The target was F0F1 ATP synthase subunit gamma.

Target sequence: MQMLETIQRKIESARDLYSVVKTMKALAAANIHYHARAVEAITEYHQSIEMGFQALLKEKPEIIKKPILKNERRMGVIVFGSQRGMAGKFNVMVANAFMEWETDKTFDYAKLKIAVTGERVEEQLKEIGYQPAVRIDFPESRYDLNSAIQELLVLVELWRFQEKIDDIYLFYNKMKRGVIFEPFQFHLFPLDQEWLKELALRKWPSRSLPLYTLPWEQLFFSFVHQFFYISLYRAFIESMASENASRLTAMQKAEENIEERLDNLSAQFNRQRQNAITEELLDIVAGFEALGKPAC

Starting minibinder sequence: DDFDWSNPDSGDPEERLLFYRELFREALLDILEAIFNTEAEIRSGNASEETYRRLRYFNRLHRERYEKGKPYLSRSDARYFARFLR

Here is the predicted structure of the unmutated complex.
Amino acid sequence: MQMLETIQRKIESARDLYSVVKTMKALAAANIHYHARAVEAITEYHQSIEMGFQALLKEKPEIIKKPILKNERRMGVIVFGSQRGMAGKFNVMVANAFMEWETDKTFDYAKLKIAVTGERVEEQLKEIGYQPAVRIDFPESRYDLNSAIQELLVLVELWRFQEKIDDIYLFYNKMKRGVIFEPFQFHLFPLDQEWLKELALRKWPSRSLPLYTLPWEQLFFSFVHQFFYISLYRAFIESMASENASRLTAMQKAEENIEERLDNLSAQFNRQRQNAITEELLDIVAGFEALGKPAC
Amino acid sequence: DDFDWSNPDSGDPEERLLFYRELFREALLDILEAIFNTEAEIRSGNASEETYRRLRYFNRLHRERYEKGKPYLSRSDARYFARFLR
Repeated sequence: MQMLETIQRKIESARDLYSVVKTMKALAAANIHYHARAVEAITEYHQSIEMGFQALLKEKPEIIKKPILKNERRMGVIVFGSQRGMAGKFNVMVANAFMEWETDKTFDYAKLKIAVTGERVEEQLKEIGYQPAVRIDFPESRYDLNSAIQELLVLVELWRFQEKIDDIYLFYNKMKRGVIFEPFQFHLFPLDQEWLKELALRKWPSRSLPLYTLPWEQLFFSFVHQFFYISLYRAFIESMASENASRLTAMQKAEENIEERLDNLSAQFNRQRQNAITEELLDIVAGFEALGKPAC
Repeated sequence: DDFDWSNPDSGDPEERLLFYRELFREALLDILEAIFNTEAEIRSGNASEETYRRLRYFNRLHRERYEKGKPYLSRSDARYFARFLR
């Protein structure tokens, strides 16, 4: 009887865990769907920015210049991870991708600045030997995302103009197919020369370029700012989609393991109940035999 | 993240309590995020009858998970999450 009570308590504990895991699984699934739609919407906006660049670059193609060679470059990196745990390998994967890139000896740098968003990826970076200089507050809801992006835009300006950072890279997990994601590296600054050349050569969809009334340089810098905004927005949304995909997979595995645990505990409970019933029957039989025999 | 999901009784009892605390804390944070997103949808003027049904659902879910998780939560976390009971 005391053994049965112990098993029953284990069953109740496993059921509590099962309920929580199912909640987290359901919310992760809903969040994947939301972020997938956001990625689709941002693609259309990104295309509009590209068309703006295309129009400006067709007027002044000479602005696409060879990068100035520099002996040792100053590097800025922004790593996107999660604020919360129980996301499987999500933070490990992007942190390791950054580490593999950083230790690649195909380039050299004078200084490396690391910014991070998400407490869990910060912890992972520290574990593998890095000390991020800046942590950007992670948004509490999807409606706080713009505030986080504005903080990153301020950081990008600080790096470019006060800290004289030559290159800025983004590291984040990007959705691939279904719930599969992979680490992704994006070179935010300076703008990709090959990309700019492709835009300048791309066919304009009508017979005439749009007219504009603002100075070319003012428009160009406005589109660069919008490009930084959309690139940081995409990095966040892709990272959040990937985080929820990883959490869904982790919660699915946890759910399966808890189901197996519950099955095993139920079988164990039934065996112990049957053993207790059998022992009671044997005691009854032994008692009848003792009553039928004269005391010696 | 190293907790043995197939044996919730395994390991040091103190580590087990901390894991349960973390699990319930994360689940309540998930639900609060859903509440905050739904409330923001209402504030933006885009609310429909479905939006209000979702908010009622998430408020109920928060209460249910808070009551089940309360024994595991730290005192400060329990106080924090209680602020959002509806």

All structures and effects described here were computational predictions, and none was confirmed by experiment.

The first variant changed F to S at position 58 of the starting binder, and predicted binding was much weaker. F58, in helix 2, had only grazed target L27, yet with serine the binder could not be placed reliably on the target. So slight a contact did not explain the loss, and the ring may instead have supported the binder's own fold. The starting design remained the parent, the best design so far and the basis for the next change.

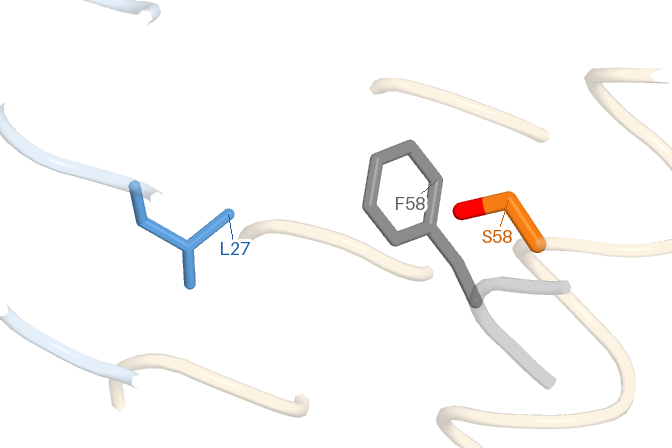
F to S at position 58 is overlaid on the parent's pose near target L27, with the old side chain in gray, the new one in orange and the target in blue. Dashes in these pictures mark polar contacts in a single prediction; a bond that most other predictions lack is treated as absent in the text.

Changing W to L at position 5 had no appreciable effect on predicted affinity. This loop tryptophan had rested against target V21, A254 and I258, whereas leucine met M251 and A254. A smaller hydrophobic side chain apparently found enough nonpolar surface nearby to compensate. The parent was kept.

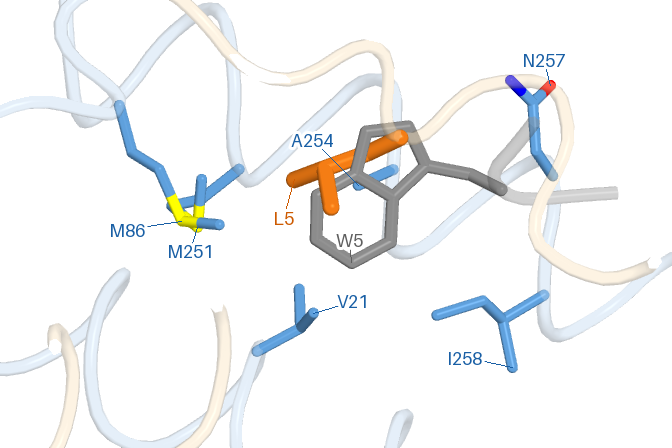
W to L at position 5 is shown with target V21, M251, A254 and I258.

For the variant with R to E at position 65, binding was expected to be on par with the parent's. The helix 2 arginine had formed a hydrogen bond with target T23, and glutamate formed one with target S19 instead, while binder K68 lost its salt bridge to target D16. Tolerance of a charge reversal suggested that the positive charge at position 65 mattered little. The change was not carried forward.

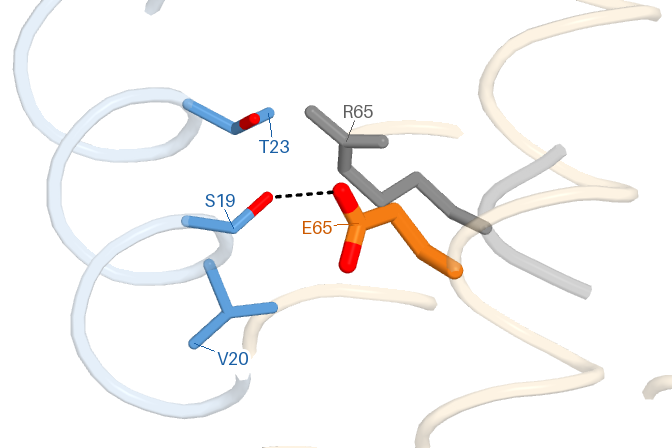
R to E at position 65 is shown with target S19, V20 and T23.

The change of Y to K at position 72 seemed to hurt predicted binding severely. Y72, also in helix 2, had made only marginal contact with target D16, and the lysine variant gave no dependable binding arrangement. Although lysine could in principle pair with aspartate, the aromatic ring may have been needed for packing within the binder. Y72 was retained.

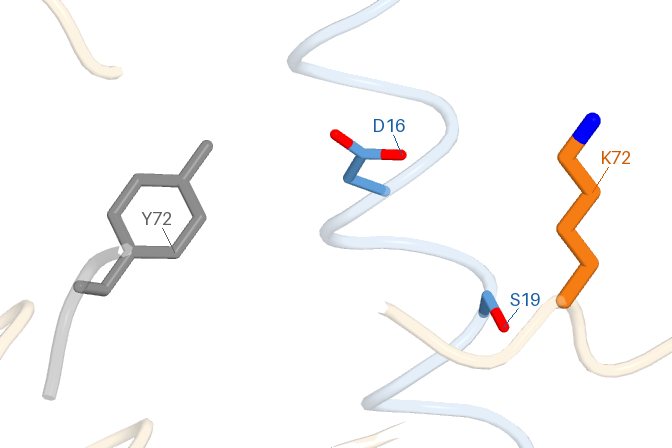
Y to K at position 72 is overlaid on the parent's pose beside target D16 and S19.

With E to P at position 26, modelled affinity went down sharply. From helix 1, E26 had lain against target R84, hydrogen-bonded to the backbone of G85 and formed a salt bridge with R120. Proline touched only target M86. It could supply neither polar interaction and, lacking a backbone amide hydrogen, probably also strained the helix. The variant was set aside.

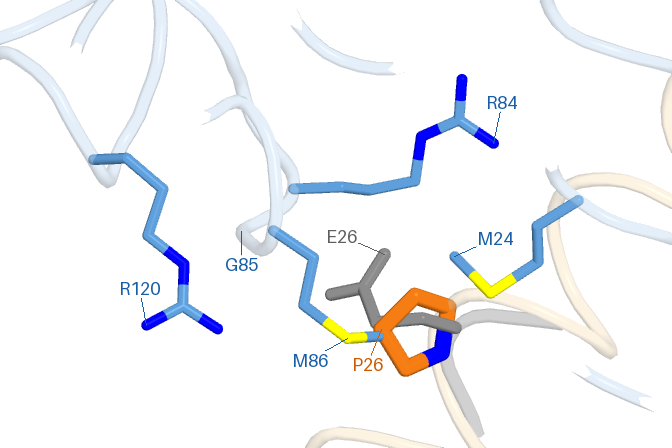
E to P at position 26 is shown with target R84, G85, M86 and R120.

The variant with L to K at position 23 was predicted to engage the target less strongly than the parent did. L23, in helix 1, had packed against target V20 and M86. Lysine kept M86 and reached target L17 but lost V20. Placing a charged amine among these nonpolar residues probably carried a desolvation cost, and leucine stayed.

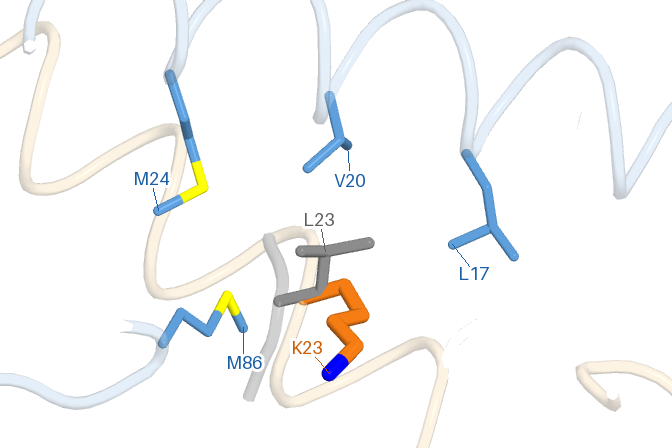
L to K at position 23 is shown with target L17, V20, M24 and M86.

After D to S at position 30, predicted binding was stronger. Both side chains sat against target L27 from helix 1, but the aspartate's salt bridge with target R84 gave way to a serine hydrogen bond. Binder E26 gained a salt bridge and a backbone hydrogen bond with R84, and binder I31 gained contact with L27. With binder E26 and E33 both able to pair with R84, the acid at position 30 may have been redundant, and a small neutral residue may have let the helix settle better. This variant became the parent.

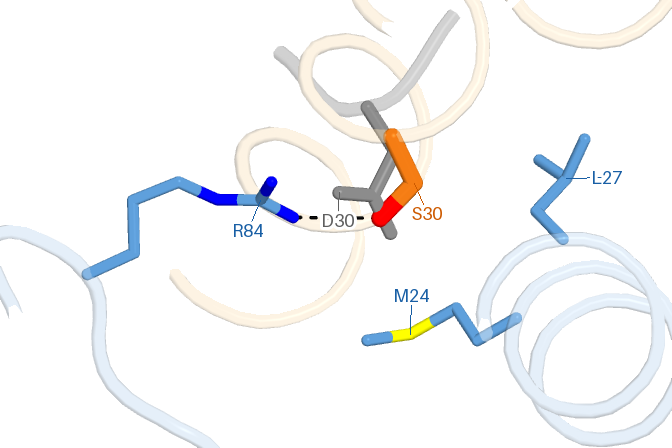
D to S at position 30 is shown with target M24, L27 and R84.

Essentially no effect on affinity was expected from S to Y at position 6. The loop serine had scarcely reached target N257 and R261, whereas tyrosine lay against target M86 and A254. However, binder W5 lost target N257 and I258, and binder P8 lost R261, so the loop appeared to trade one set of contacts for another. S6 was kept.

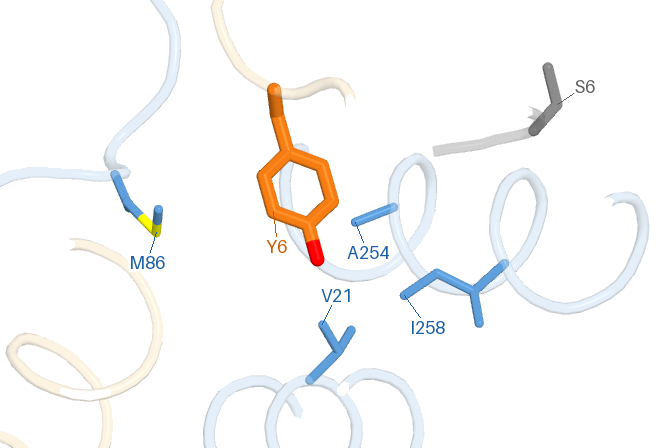
S to Y at position 6 is shown with target V21, M86, A254 and I258, with the parent overlaid on the variant's pose.

For the variant with Y to W at position 20, binding was expected to be stronger than the parent's. The helix 1 tyrosine had contacted target L17, and tryptophan covered both D16 and L17. Binder D2 also gained hydrogen bonds to the backbone of target M86 and A87, although binder W5 and P8 lost some packing. The broader indole ring plausibly covered the target helix more fully, and the altered loop contacts may have contributed. This variant, carrying W20 and S30, became the parent.

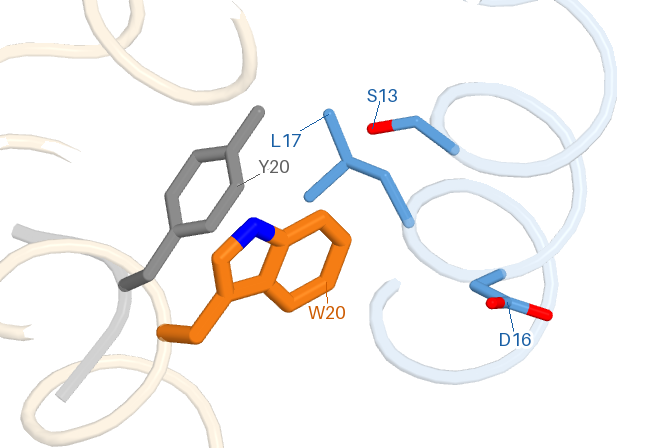
Y to W at position 20 is shown with target S13, D16 and L17.

Changing E to Y at position 26 appeared to do great harm to computed binding. In this parent, E26 had held target R84 through a salt bridge and a backbone hydrogen bond while touching M86. Tyrosine packed against target M24, R84, M86 and R247 and hydrogen-bonded to R247, but binder S30 and I31 both lost target L27. Together with the proline result, this suggested that the site favored a carboxylate, for which broader packing was no substitute. E26 was retained.

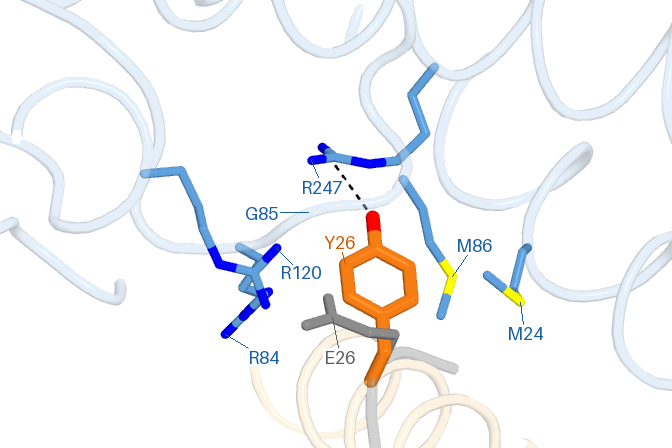
E to Y at position 26 is shown with target M24, R84, M86 and R247.

When L to K at position 23 was made again, now in the parent carrying W20 and S30, predicted affinity went down. Leucine had contacted target L17, V20 and M86, and lysine again gave up V20. Binder D2 also lost its hold on target M86 and A87. The same outcome in both backgrounds supported a preference for a nonpolar residue here, and the change was dropped.

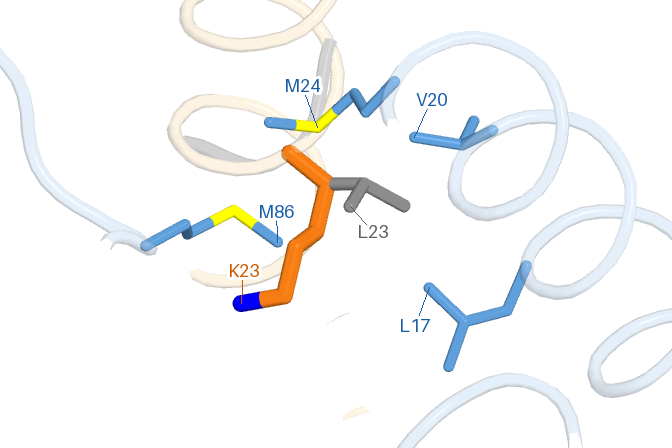
L to K at position 23 is shown among target L17, V20, M24 and M86.

The variant with E to M at position 22 was predicted to engage the target about as strongly as the parent did. E22, in helix 1, had only brushed target M86 and R120 in this parent, and methionine made no consistent contact. The position seemed peripheral, with its charge far less important than that of binder E26. The parent was unchanged.

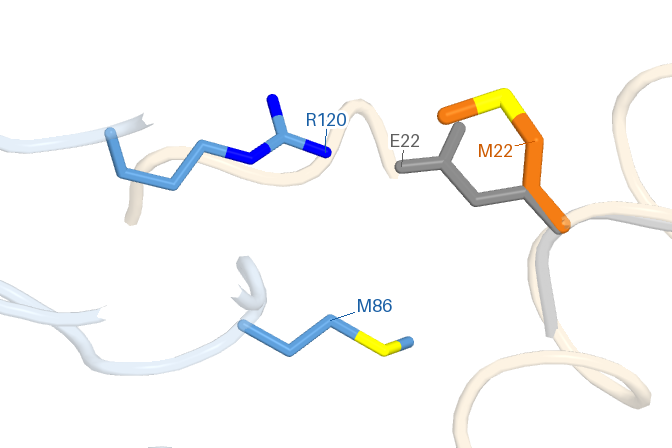
E to M at position 22 is shown with target M86 and R120.

After L to W at position 29, predicted binding was about the same. The helix 1 leucine had leaned on target R84, and tryptophan kept that contact while extending to target E140. No other contacts changed. The extra surface lay against a charged loop residue and probably offered little hydrophobic burial. The change was not adopted.

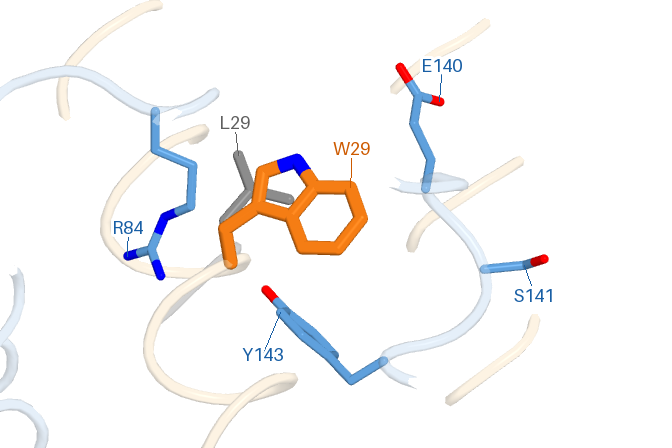
L to W at position 29 is shown with target R84, E140, S141 and Y143.

Changing L to Y at position 29 had no clear effect on computed affinity. Tyrosine, like leucine, rested on target R84. Elsewhere, binder E22 gained a salt bridge with target R120, while binder R25 brought a like charge near the same arginine. Position 29 thus appeared indifferent among these bulky side chains, and leucine was kept.

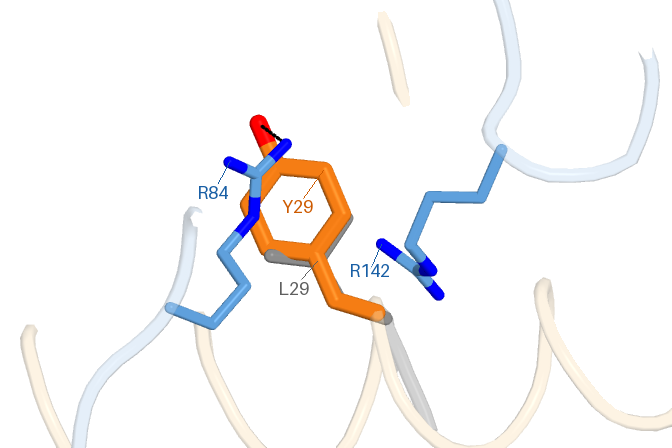
L to Y at position 29 is shown with target R84 and R142.

For the variant with W to V at position 5, binding was expected to roughly match the parent's. Tryptophan had spanned target L17, V21, M251 and A254, whereas valine met N257 and I258, and binder D9 lost a hydrogen bond to target S13. As with leucine earlier, the loop seemed able to find alternative packing, implying that W5 was not an essential anchor despite its wide reach. The parent stood.

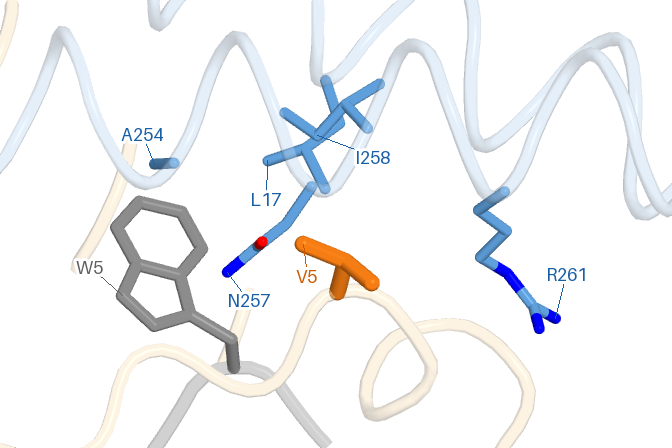
W to V at position 5 is shown with target L17, A254, N257 and I258, with the parent overlaid on the variant's pose.

The change of A to F at position 27 seemed to help predicted binding. From helix 1, alanine had reached only target M24, while phenylalanine contacted target V20, T23, M24 and L27. The ring probably filled space left open along this largely nonpolar helix face, outweighing the lost contacts of binder F24 with target V20 and binder L61 with target L27. This variant became the parent.

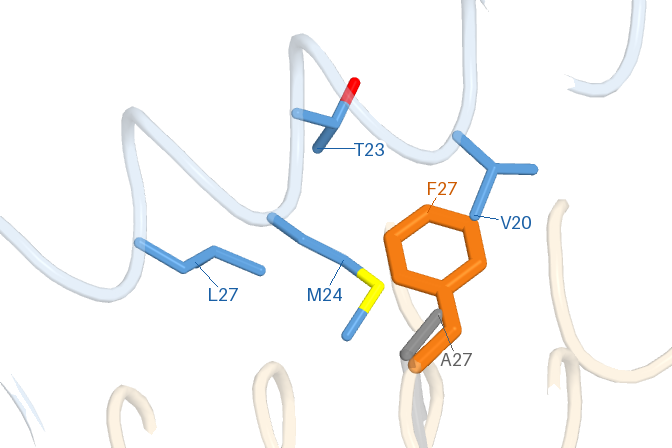
A to F at position 27 is shown with target V20, T23, M24 and L27.

With F to W at position 27, modelled affinity fell steeply. Tryptophan retained target V20, T23 and M24 but lost target L27. That difference alone hardly accounted for so large a drop, and the bulkier indole may have fitted poorly in a space that suited a phenyl ring. Binder F27 was retained.

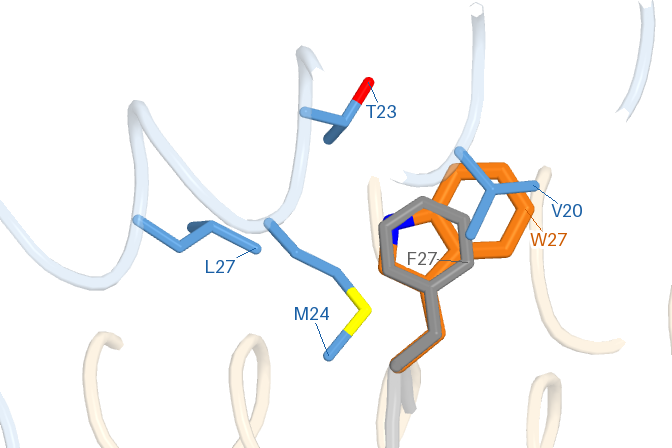
F to W at position 27 is shown with target V20, T23, M24 and L27.

The best design overall combined D to S at position 30, Y to W at position 20 and A to F at position 27. Its interface was modelled with confidence, and it was predicted to bind far more strongly than the starting design.

Final sequence: DDFDWSNPDSGDPEERLLFWRELFREFLLSILEAIFNTEAEIRSGNASEETYRRLRYFNRLHRERYEKGKPYLSRSDARYFARFLR

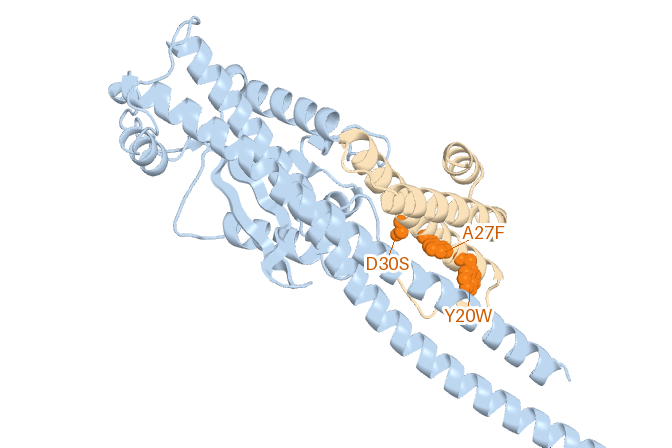
The final complex is shown with the target in pale blue, the binder in pale orange and the side chains that differ from the start as orange spheres.

The predictions favored a binder whose helix 1 met the target's nonpolar stretch of L17, V20, M24 and L27 with well-fitted hydrophobic side chains: tryptophan at position 20, leucine at 23 and phenylalanine at 27, where alanine seemed too small and tryptophan too large. Beside target R84 and R120, they favored glutamate at binder position 26 and a small, neutral hydrogen-bonding serine at 30. Binder positions 5, 6, 22, 29 and 65 tolerated the changes tried without benefiting. The predictions argued against lysine at position 23, proline or tyrosine at 26, and polar replacements for the binder's aromatic F58 and Y72, which may have supported the fold behind the interface.